Engineer: The target is an HTH hxlR-type domain-containing protein from Actinomycetes: MTTRHRGDVYSATCPCRPILDLLADKWSALIIGALEGGPMRFGELKARLQGVSPKVLTAALRRLESGGFLTRTVLPEVPLHVEYELTDLGRGASEPLAALRDWVDGNLDRFGITGESGGRSTVKKLGPG

The starting design is a 63-residue minibinder: SEKELVESSAKAIEKFKAFVKTILESLKKEGLLTAEEVKELLEEAVEKFINLGRELVEEAINN

Structure prediction before any mutation:
């Protein structure tokens, strides 16, 4: 019996869902970037991603694991030690996300305040003086 | 400079397009997506990727 879905992008069973979940929020992108250097533990990720709550980080990690972007390994230690590591799919995603991060960083380093490019508009051409 | 900024963002977008297209084309090859759906999903994913970049810049500036 096959109940394969029709590819509706809004369906929870859509095969495209992992791609959309990757872009659900910034924490997913930041987690993938942090894991480029190898496996990390939850506390290390939380420290690297300052401002993230444990609940938000846990949810983002679960989404990424479900999407096949990372694996979660529980090491039998006291206290329990959990590590996260990118899969091949996650490493594939890390390249465009690293380029995006570099673009963000370059924006901040060079202009610092270009956020006001709110495009108020430039359609209005004043006559040449 | 503005040229460097524009070139940097285009490079990130191209890398992202290639990554997503590889995934979507694989799904199409398996019969799970039509060519039209691949095109629509790619456009949506790129739009979301650009919005993510904008969100990251805004947060860095405001923090």
């Amino acid at each position: 019996m096959t109940t394969r879905h029709r590819g509706d992008v809004y369906s929870a069973t859509c095969p495209c869902r992992p791609i959309l979940d990757l872009l659900a929020d910034k924490w997913s992108a930041l987690i993938i970037g942090a894991l480029e250097g190898g496996p990390m533990r939850f506390g290390e990720l939380k420290a690297r991603l300052q401002g993230v709550s444990p609940k938000v980080l846990t949810a983002a990690l679960r989404r990424l694991e479900s999407g096949g972007f990372l694996t979660r390994t529980v090491l039998p230690e006291v206290p329990l030690h959990v590590e996260y590591e990118l899969t091949d799919l996650g490493r594939g995603a890390s390249e465009p996300l690293a380029a995006l991060r570099d673009w963000v960083d370059g924006n901040l380093d060079r202009f610092g305040i270009t956020g006001e490019s709110g495009g108020r508009s430039t359609v209005k051409k004043l006559g040449p003086g | 400079s503005e040229k460097e900024l524009v070139e940097s963002s285009a490079k990130a977008i191209e890398k992202f397009k290639a990554f997503v297209k590889t995934i979507l084309e694989s799904l199409k090859k398996e019969g799970l997506l039509t060519a039209e759906e691949v095109k629509e999903l790619l456009e949506e994913a790129v739009e979301k990727f650009i919005n993510l970049g904008r969100e990251l810049v805004e947060e860095a500036i405001n923090n």

How does it sit?

Analyst: Every structure and binding effect here is computed, not measured. The binder lays two helices across a largely helical, hydrophobic surface. Helix 1 runs from the target's Trp103 past Pro96 to Leu89 and Ile19. Helix 2 returns over the target's Leu23, Leu100 and Val104, and forms a salt bridge with its Lys26.

Engineer: In binder helix 2, Gly53 grazes target Leu100, Trp103 and Val104, while Ile61 has no steady contact. Would G53M+I61T be predicted to bind less well than the start?

Analyst: Yes, less well, with no reliable pose. Methionine may crowd the target, though the two changes can't be separated.

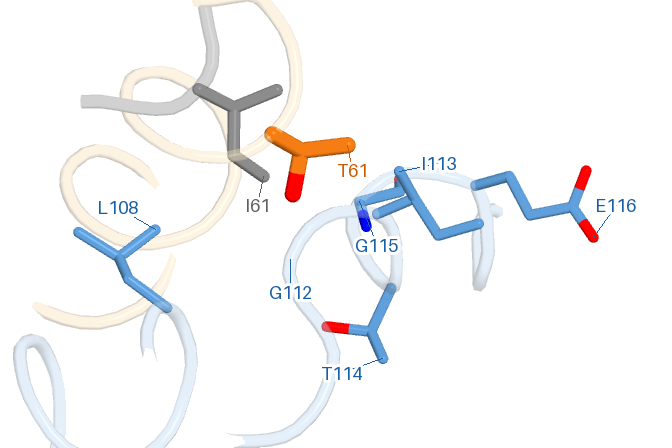
I61T, overlaid on the earlier pose near target Leu108 and Ile113, with the old side chain gray, the new one orange and target residues blue. Only one of the repeated predictions is pictured each time, with dashes for its possible hydrogen bonds; some don't hold up in repeat predictions, and the text doesn't count them.

Engineer: Binder Phe16 rests on target Leu23 and Pro96, and binder Leu41 on target Val9 and Cys16. Does F16K+L41I leave predicted affinity intact?

Analyst: No, it drops, and the placement is uncertain. Burying lysine's charge among nonpolar residues is the likelier cost.

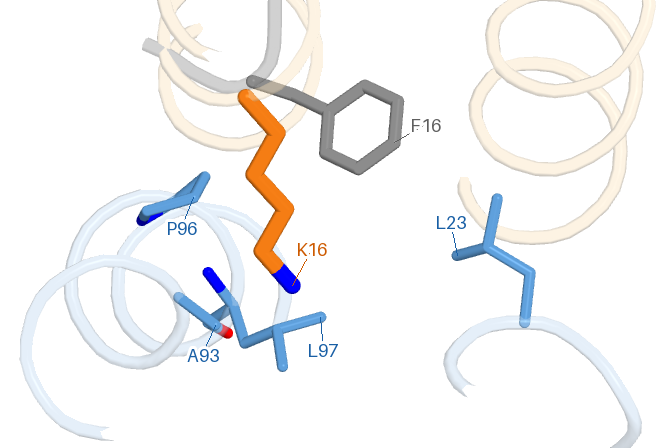
F16K, overlaid on the earlier pose near target Leu23 and Pro96.

Engineer: Binder Leu56 lies against target Lys26 and Val104. Does L56E impair modelled binding?

Analyst: Yes, it does, and no clear pose emerges. Glutamate could in principle pair with the lysine, but losing nonpolar contact probably matters more.

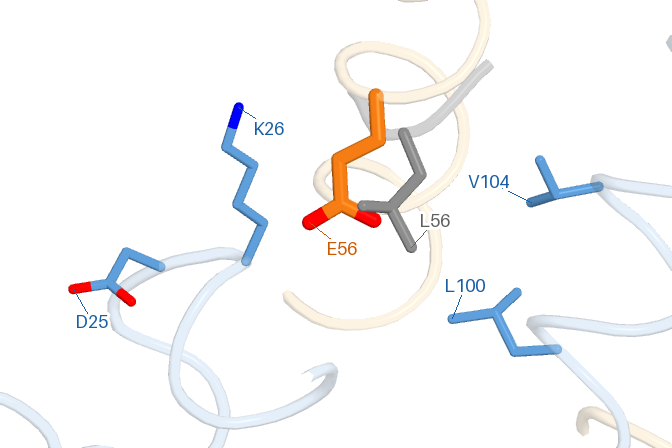
L56E, overlaid on the earlier pose near target Lys26 and Val104.

Engineer: Ser9, in binder helix 1, touches target Trp103. Would S9M be expected to bind less well?

Analyst: No, it is predicted to bind far better and becomes the running best. Met9 meets the same tryptophan, and its longer, nonpolar side chain probably covers the ring more fully.

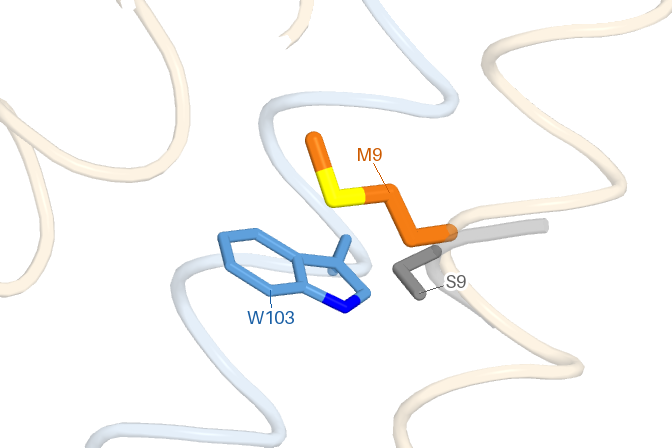
S9M beside target Trp103.

Engineer: Binder Phe19 sits on target Leu89, Gly92 and Ala93, and binder Leu52 on target Lys26 and Leu100. Does F19P+L52F preserve predicted affinity?

Analyst: No, it falls sharply, with no dependable pose. Proline removes the ring and probably distorts helix 1, although Phe52 may contribute.

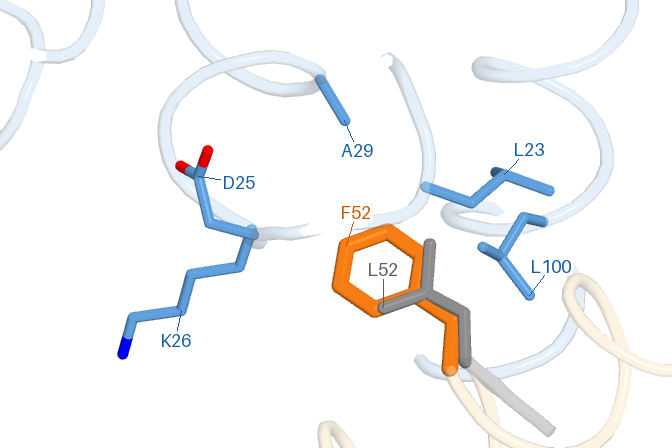
L52F near target Leu23, Lys26 and Leu100.

Engineer: Binder Phe16 contacts target Leu23 and Pro96, and binder Ile23 contacts target Ile19 and Leu89. Does F16L+I23F impair computed binding?

Analyst: No, it stays about the same, so the running best stands. The pose shifts, putting Leu16 on target Pro96, Leu97 and Leu100, and Phe23 on target Cys16 and Ile19. Contacts gained and lost may cancel.

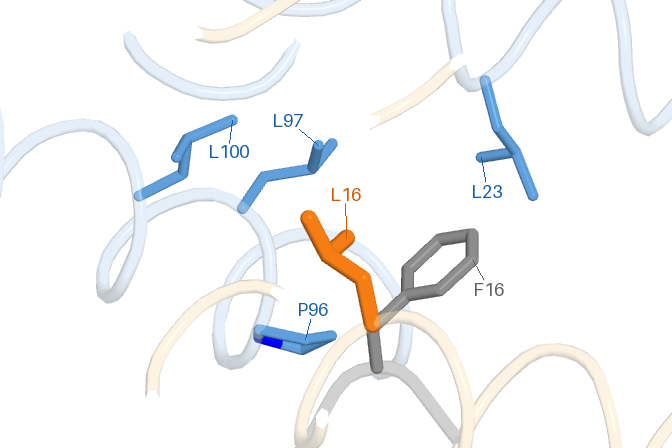
F16L among target Leu23, Pro96, Leu97 and Leu100.

Engineer: Binder Leu27 touches target Pro15, and binder Val57 touches target Trp103, Val104 and Phe111. Would L27Y+V57L be predicted to bind less well than the running best?

Analyst: No, better, and both changes carry forward. Tyr27 spans target Pro15 and Cys16, while Leu57 keeps target Trp103 and Val104 and trades Phe111 for Asn107. Larger side chains may fill out both ends of the interface, but neither change is isolated.

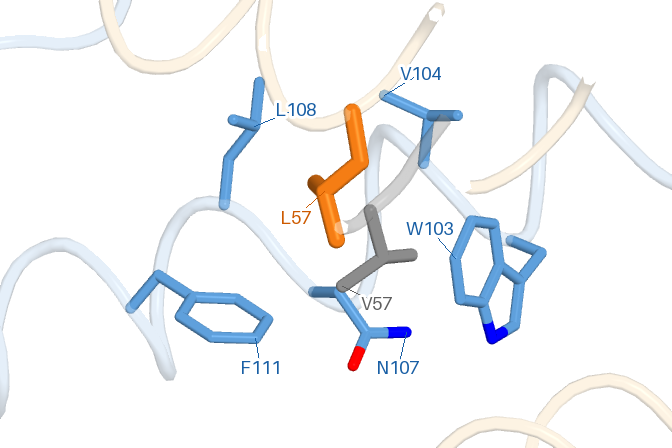
V57L near target Trp103, Val104, Asn107 and Phe111.

Engineer: Binder Gly53 only brushes target Leu100, Trp103 and Val104. Does G53I leave modelled affinity intact?

Analyst: No, it drops steeply. Ile53 does contact target Leu100, but binder Glu4 loses its salt bridge to target Arg110. A branched side chain may act as a wedge where glycine allows a close approach.

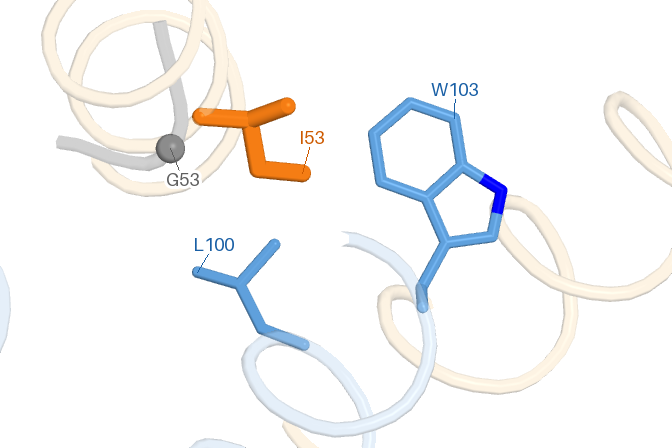
G53I beside target Leu100 and Trp103.

Engineer: Binder Phe19 now lies on target Leu23, Leu89, Gly92 and Ala93. Does F19K impair predicted binding?

Analyst: Yes, severely, leaving no trustworthy pose. This nonpolar patch presumably suits a flat ring and offers little to offset a buried charge.

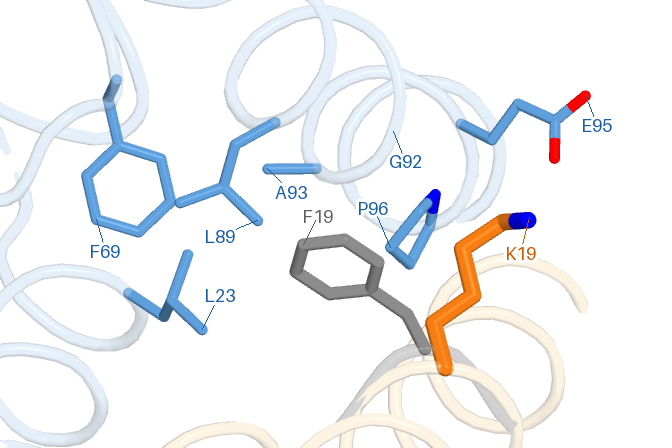
F19K, overlaid on the earlier pose near target Leu89, Gly92 and Ala93.

Engineer: F19Y+I23W keeps a ring on that patch and enlarges binder Ile23, which touches target Leu89. Would it be expected to bind less well?

Analyst: Yes, less well. Tyr19 hydrogen-bonds to the backbone of target Leu89, and Trp23 meets target Ile19 and Leu89, but binder Tyr27 and Leu33 lose target Cys16. The added bulk may lift that end away.

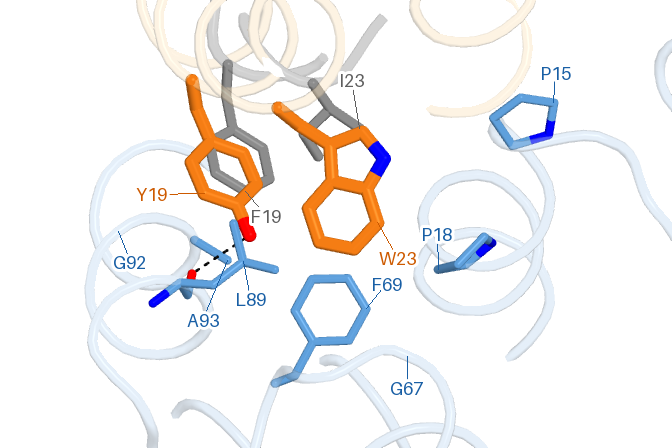
F19Y+I23W near target Pro15, Phe69 and Leu89.

Engineer: Binder Val20 touches target Leu20, and binder Glu59 lies against target Lys26 in a salt bridge. Does V20L+E59D leave computed affinity intact?

Analyst: Yes, it is about level, and the variant isn't kept. The new leucine contacts target Ile19 instead, and Asp59 retains the salt bridge. Both changes conserve the chemistry, which may explain the tie.

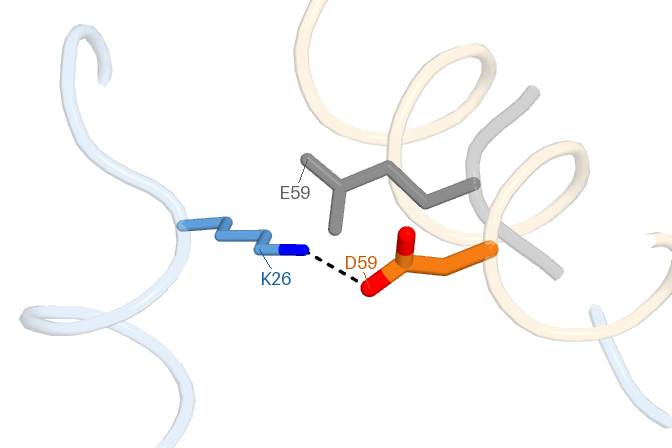
E59D beside target Lys26.

Engineer: Binder Gly53 skims the target helix bearing Trp103, Val104 and Asn107, which binder Leu57 rests on. Does G53L+L57G impair predicted binding?

Analyst: Yes, greatly, and the pose is unresolved. It plausibly adds bulk where there is no room and removes it where it was useful.

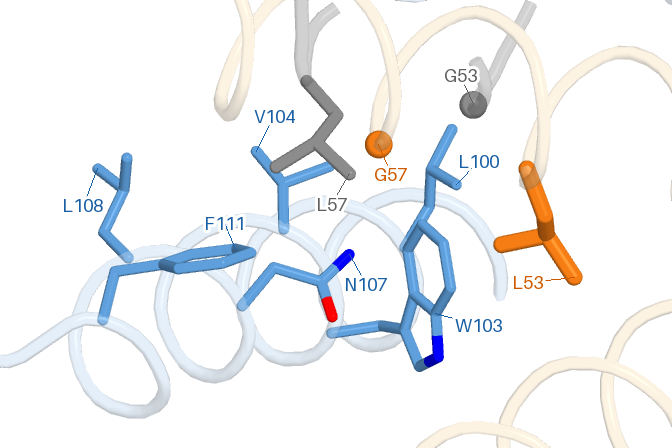
G53L+L57G near target Leu100, Trp103, Val104 and Asn107.

Engineer: Phe49, midway along binder helix 2, covers target Pro96 and Leu100. Would F49P be predicted to bind less well?

Analyst: Yes, far less well, with no settled pose. Proline lacks the backbone hydrogen a helix needs, so it probably damages the fold as well as removing the ring.

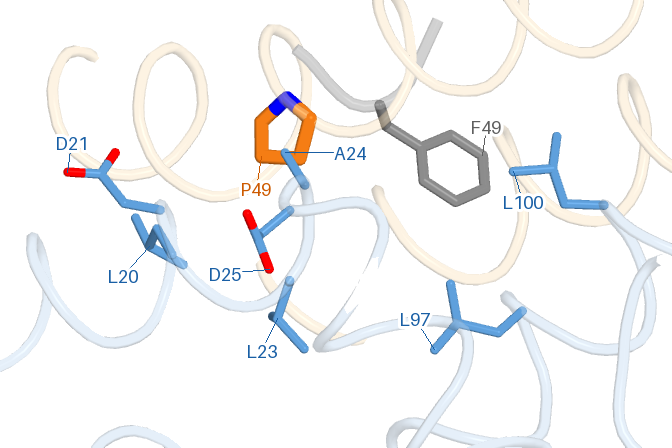
F49P, overlaid on the earlier pose near target Leu23 and Leu100.

Engineer: Binder Leu5 touches target Trp103, and binder Glu59 pairs with target Lys26. Does L5M+E59D leave affinity where it was?

Analyst: No, predicted affinity actually increases, making this the running best. Met5 makes a backbone hydrogen bond with target Trp103 and reaches Gly106 and Asn107, while Asp59 keeps its bridge. Binder Met9 also gains target Leu100. Methionine's reach is a plausible cause, though neither change appears alone.

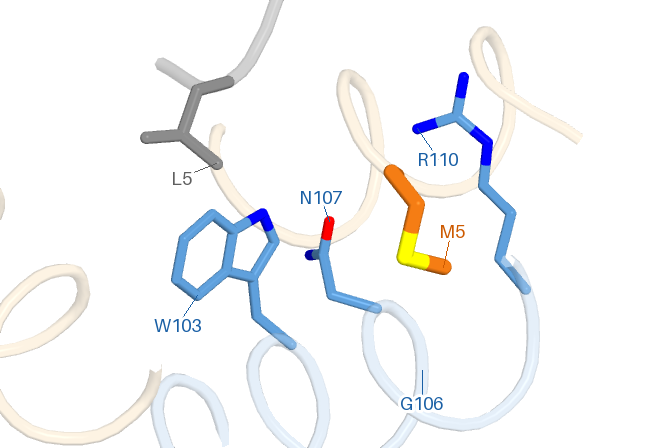
L5M, with the old binder overlaid on the new pose, near target Trp103, Gly106 and Asn107.

Engineer: In this design, binder Gly53 still hardly meets target Leu100, Trp103 and Val104. Does G53I impair modelled binding here?

Analyst: Yes, heavily, and now without a reliable pose. The space apparently remains too tight for isoleucine.

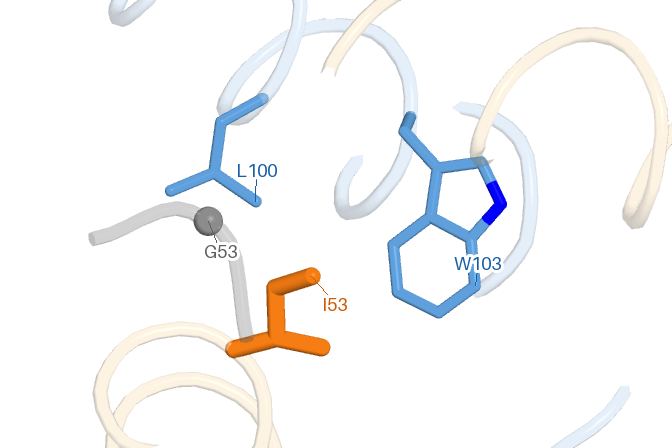
G53I near target Leu100 and Trp103.

Engineer: Binder Phe19 nestles among target Leu23, Phe69, Leu89, Gly92 and Ala93, and binder Arg54 grazes target Trp103. Would F19W+R54M be expected to bind less well?

Analyst: Yes, less well. Trp19 trades target Leu23 for Ile19, and Met54 settles on target Trp103, but binder Met5, Val20 and Tyr27 each lose a partner. The larger ring may disturb the fit.

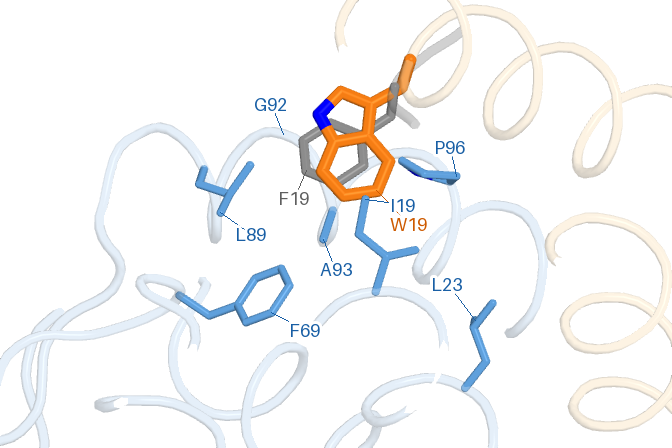
F19W among target Ile19, Leu23, Phe69 and Leu89.

Engineer: Binder Tyr27 covers target Pro15 and Cys16, and binder Glu44 forms a salt bridge with target Arg17. Does Y27V+E44Q preserve computed affinity?

Analyst: No, it drops. Val27 reaches only target Pro15, and Gln44 hydrogen-bonds to target Tyr10 in place of the bridge. Either the reduced coverage or the lost charge could be responsible.

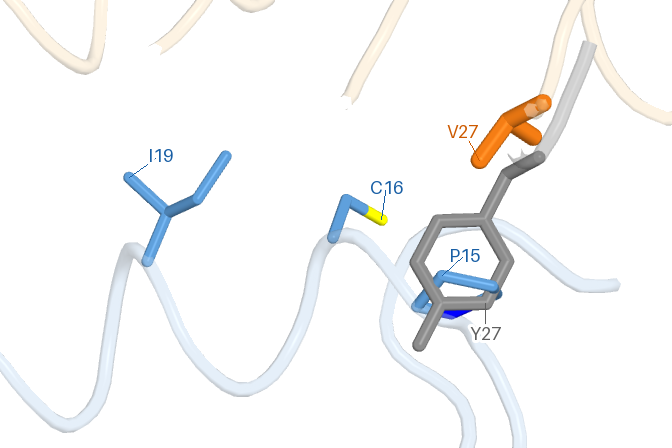
Y27V near target Pro15, Cys16 and Ile19.

Engineer: Y27V+E44W replaces the same two binder residues, with the same starting contacts. Does it impair predicted binding?

Analyst: Yes, it does. Trp44 lies on target Leu20, and Val27 again touches only target Pro15. The new hydrophobic contact apparently can't make up for losing both the tyrosine and the salt bridge.

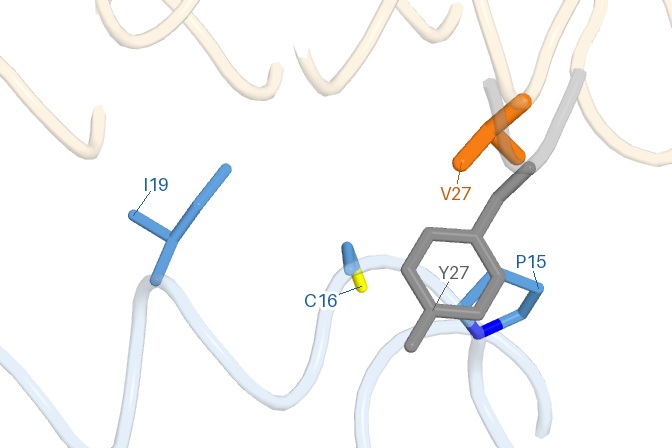
Y27V beside target Pro15, Cys16 and Ile19.

Engineer: Binder Met5 engages target Trp103, Gly106 and Asn107, and binder Tyr27 sits on target Pro15 and Cys16. Would M5L+Y27F be predicted to bind less well?

Analyst: Yes, less well. Phe27 keeps its partners and adds target Ile19, but Leu5 touches only target Trp103, without the hydrogen bond, and binder Met9 loses target Leu100. That points to position 5, without excluding a role for tyrosine's hydroxyl.

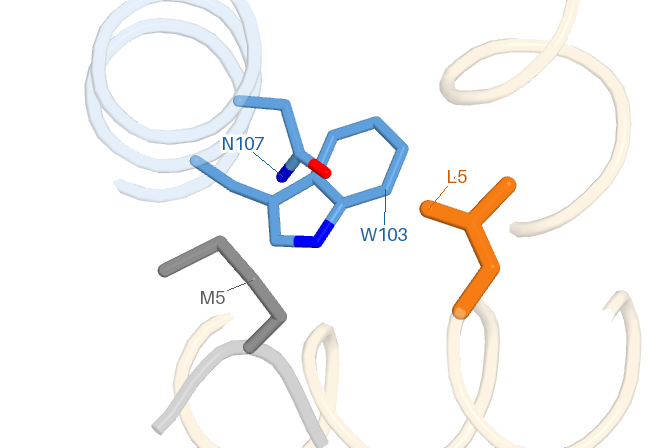
M5L, with the old binder overlaid on the new pose, near target Trp103 and Asn107.

Engineer: Which design is best overall?

Analyst: The one carrying L5M+S9M+L27Y+V57L+E59D. It is predicted to bind far better than the start, with a confidently modelled interface. Its sequence is: SEKEMVESMAKAIEKFKAFVKTILESYKKEGLLTAEEVKELLEEAVEKFINLGRELLEDAINN

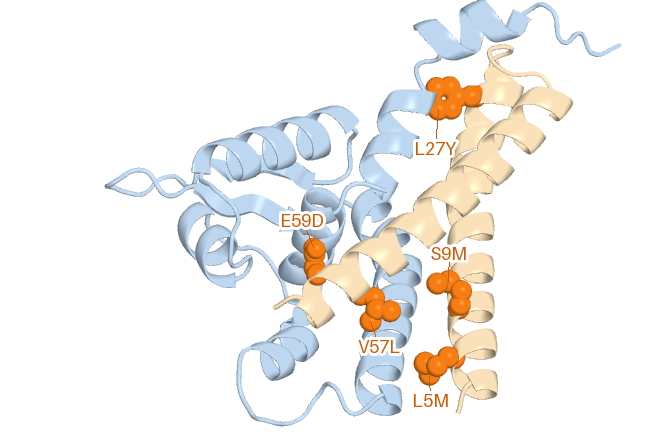
The final complex, with the target pale blue, the binder pale orange and side chains that differ from the start as orange spheres.

Engineer: What does this target want from a binder?

Analyst: The predictions favor a closely fitted hydrophobic face. Around target Trp103, methionine at binder position 9 has the clearest support, while Met5 and Leu57 are supported only through paired changes. In the middle, they favor binder Phe19 against target Leu89, Gly92 and Ala93, with binder Phe49, Leu56 and a nonpolar residue at 16. At the far end, they lean toward a ring such as binder Tyr27 over target Pro15 and Cys16. Acidic residues at binder positions 44 and 59 complement target Arg17 and Lys26.

They disfavor proline within the binder's helices, charge at 16, 19 or 56, and, on paired evidence, larger rings at 19. They also favor keeping binder Gly53, since every variant with a bulky side chain there is predicted to bind less well.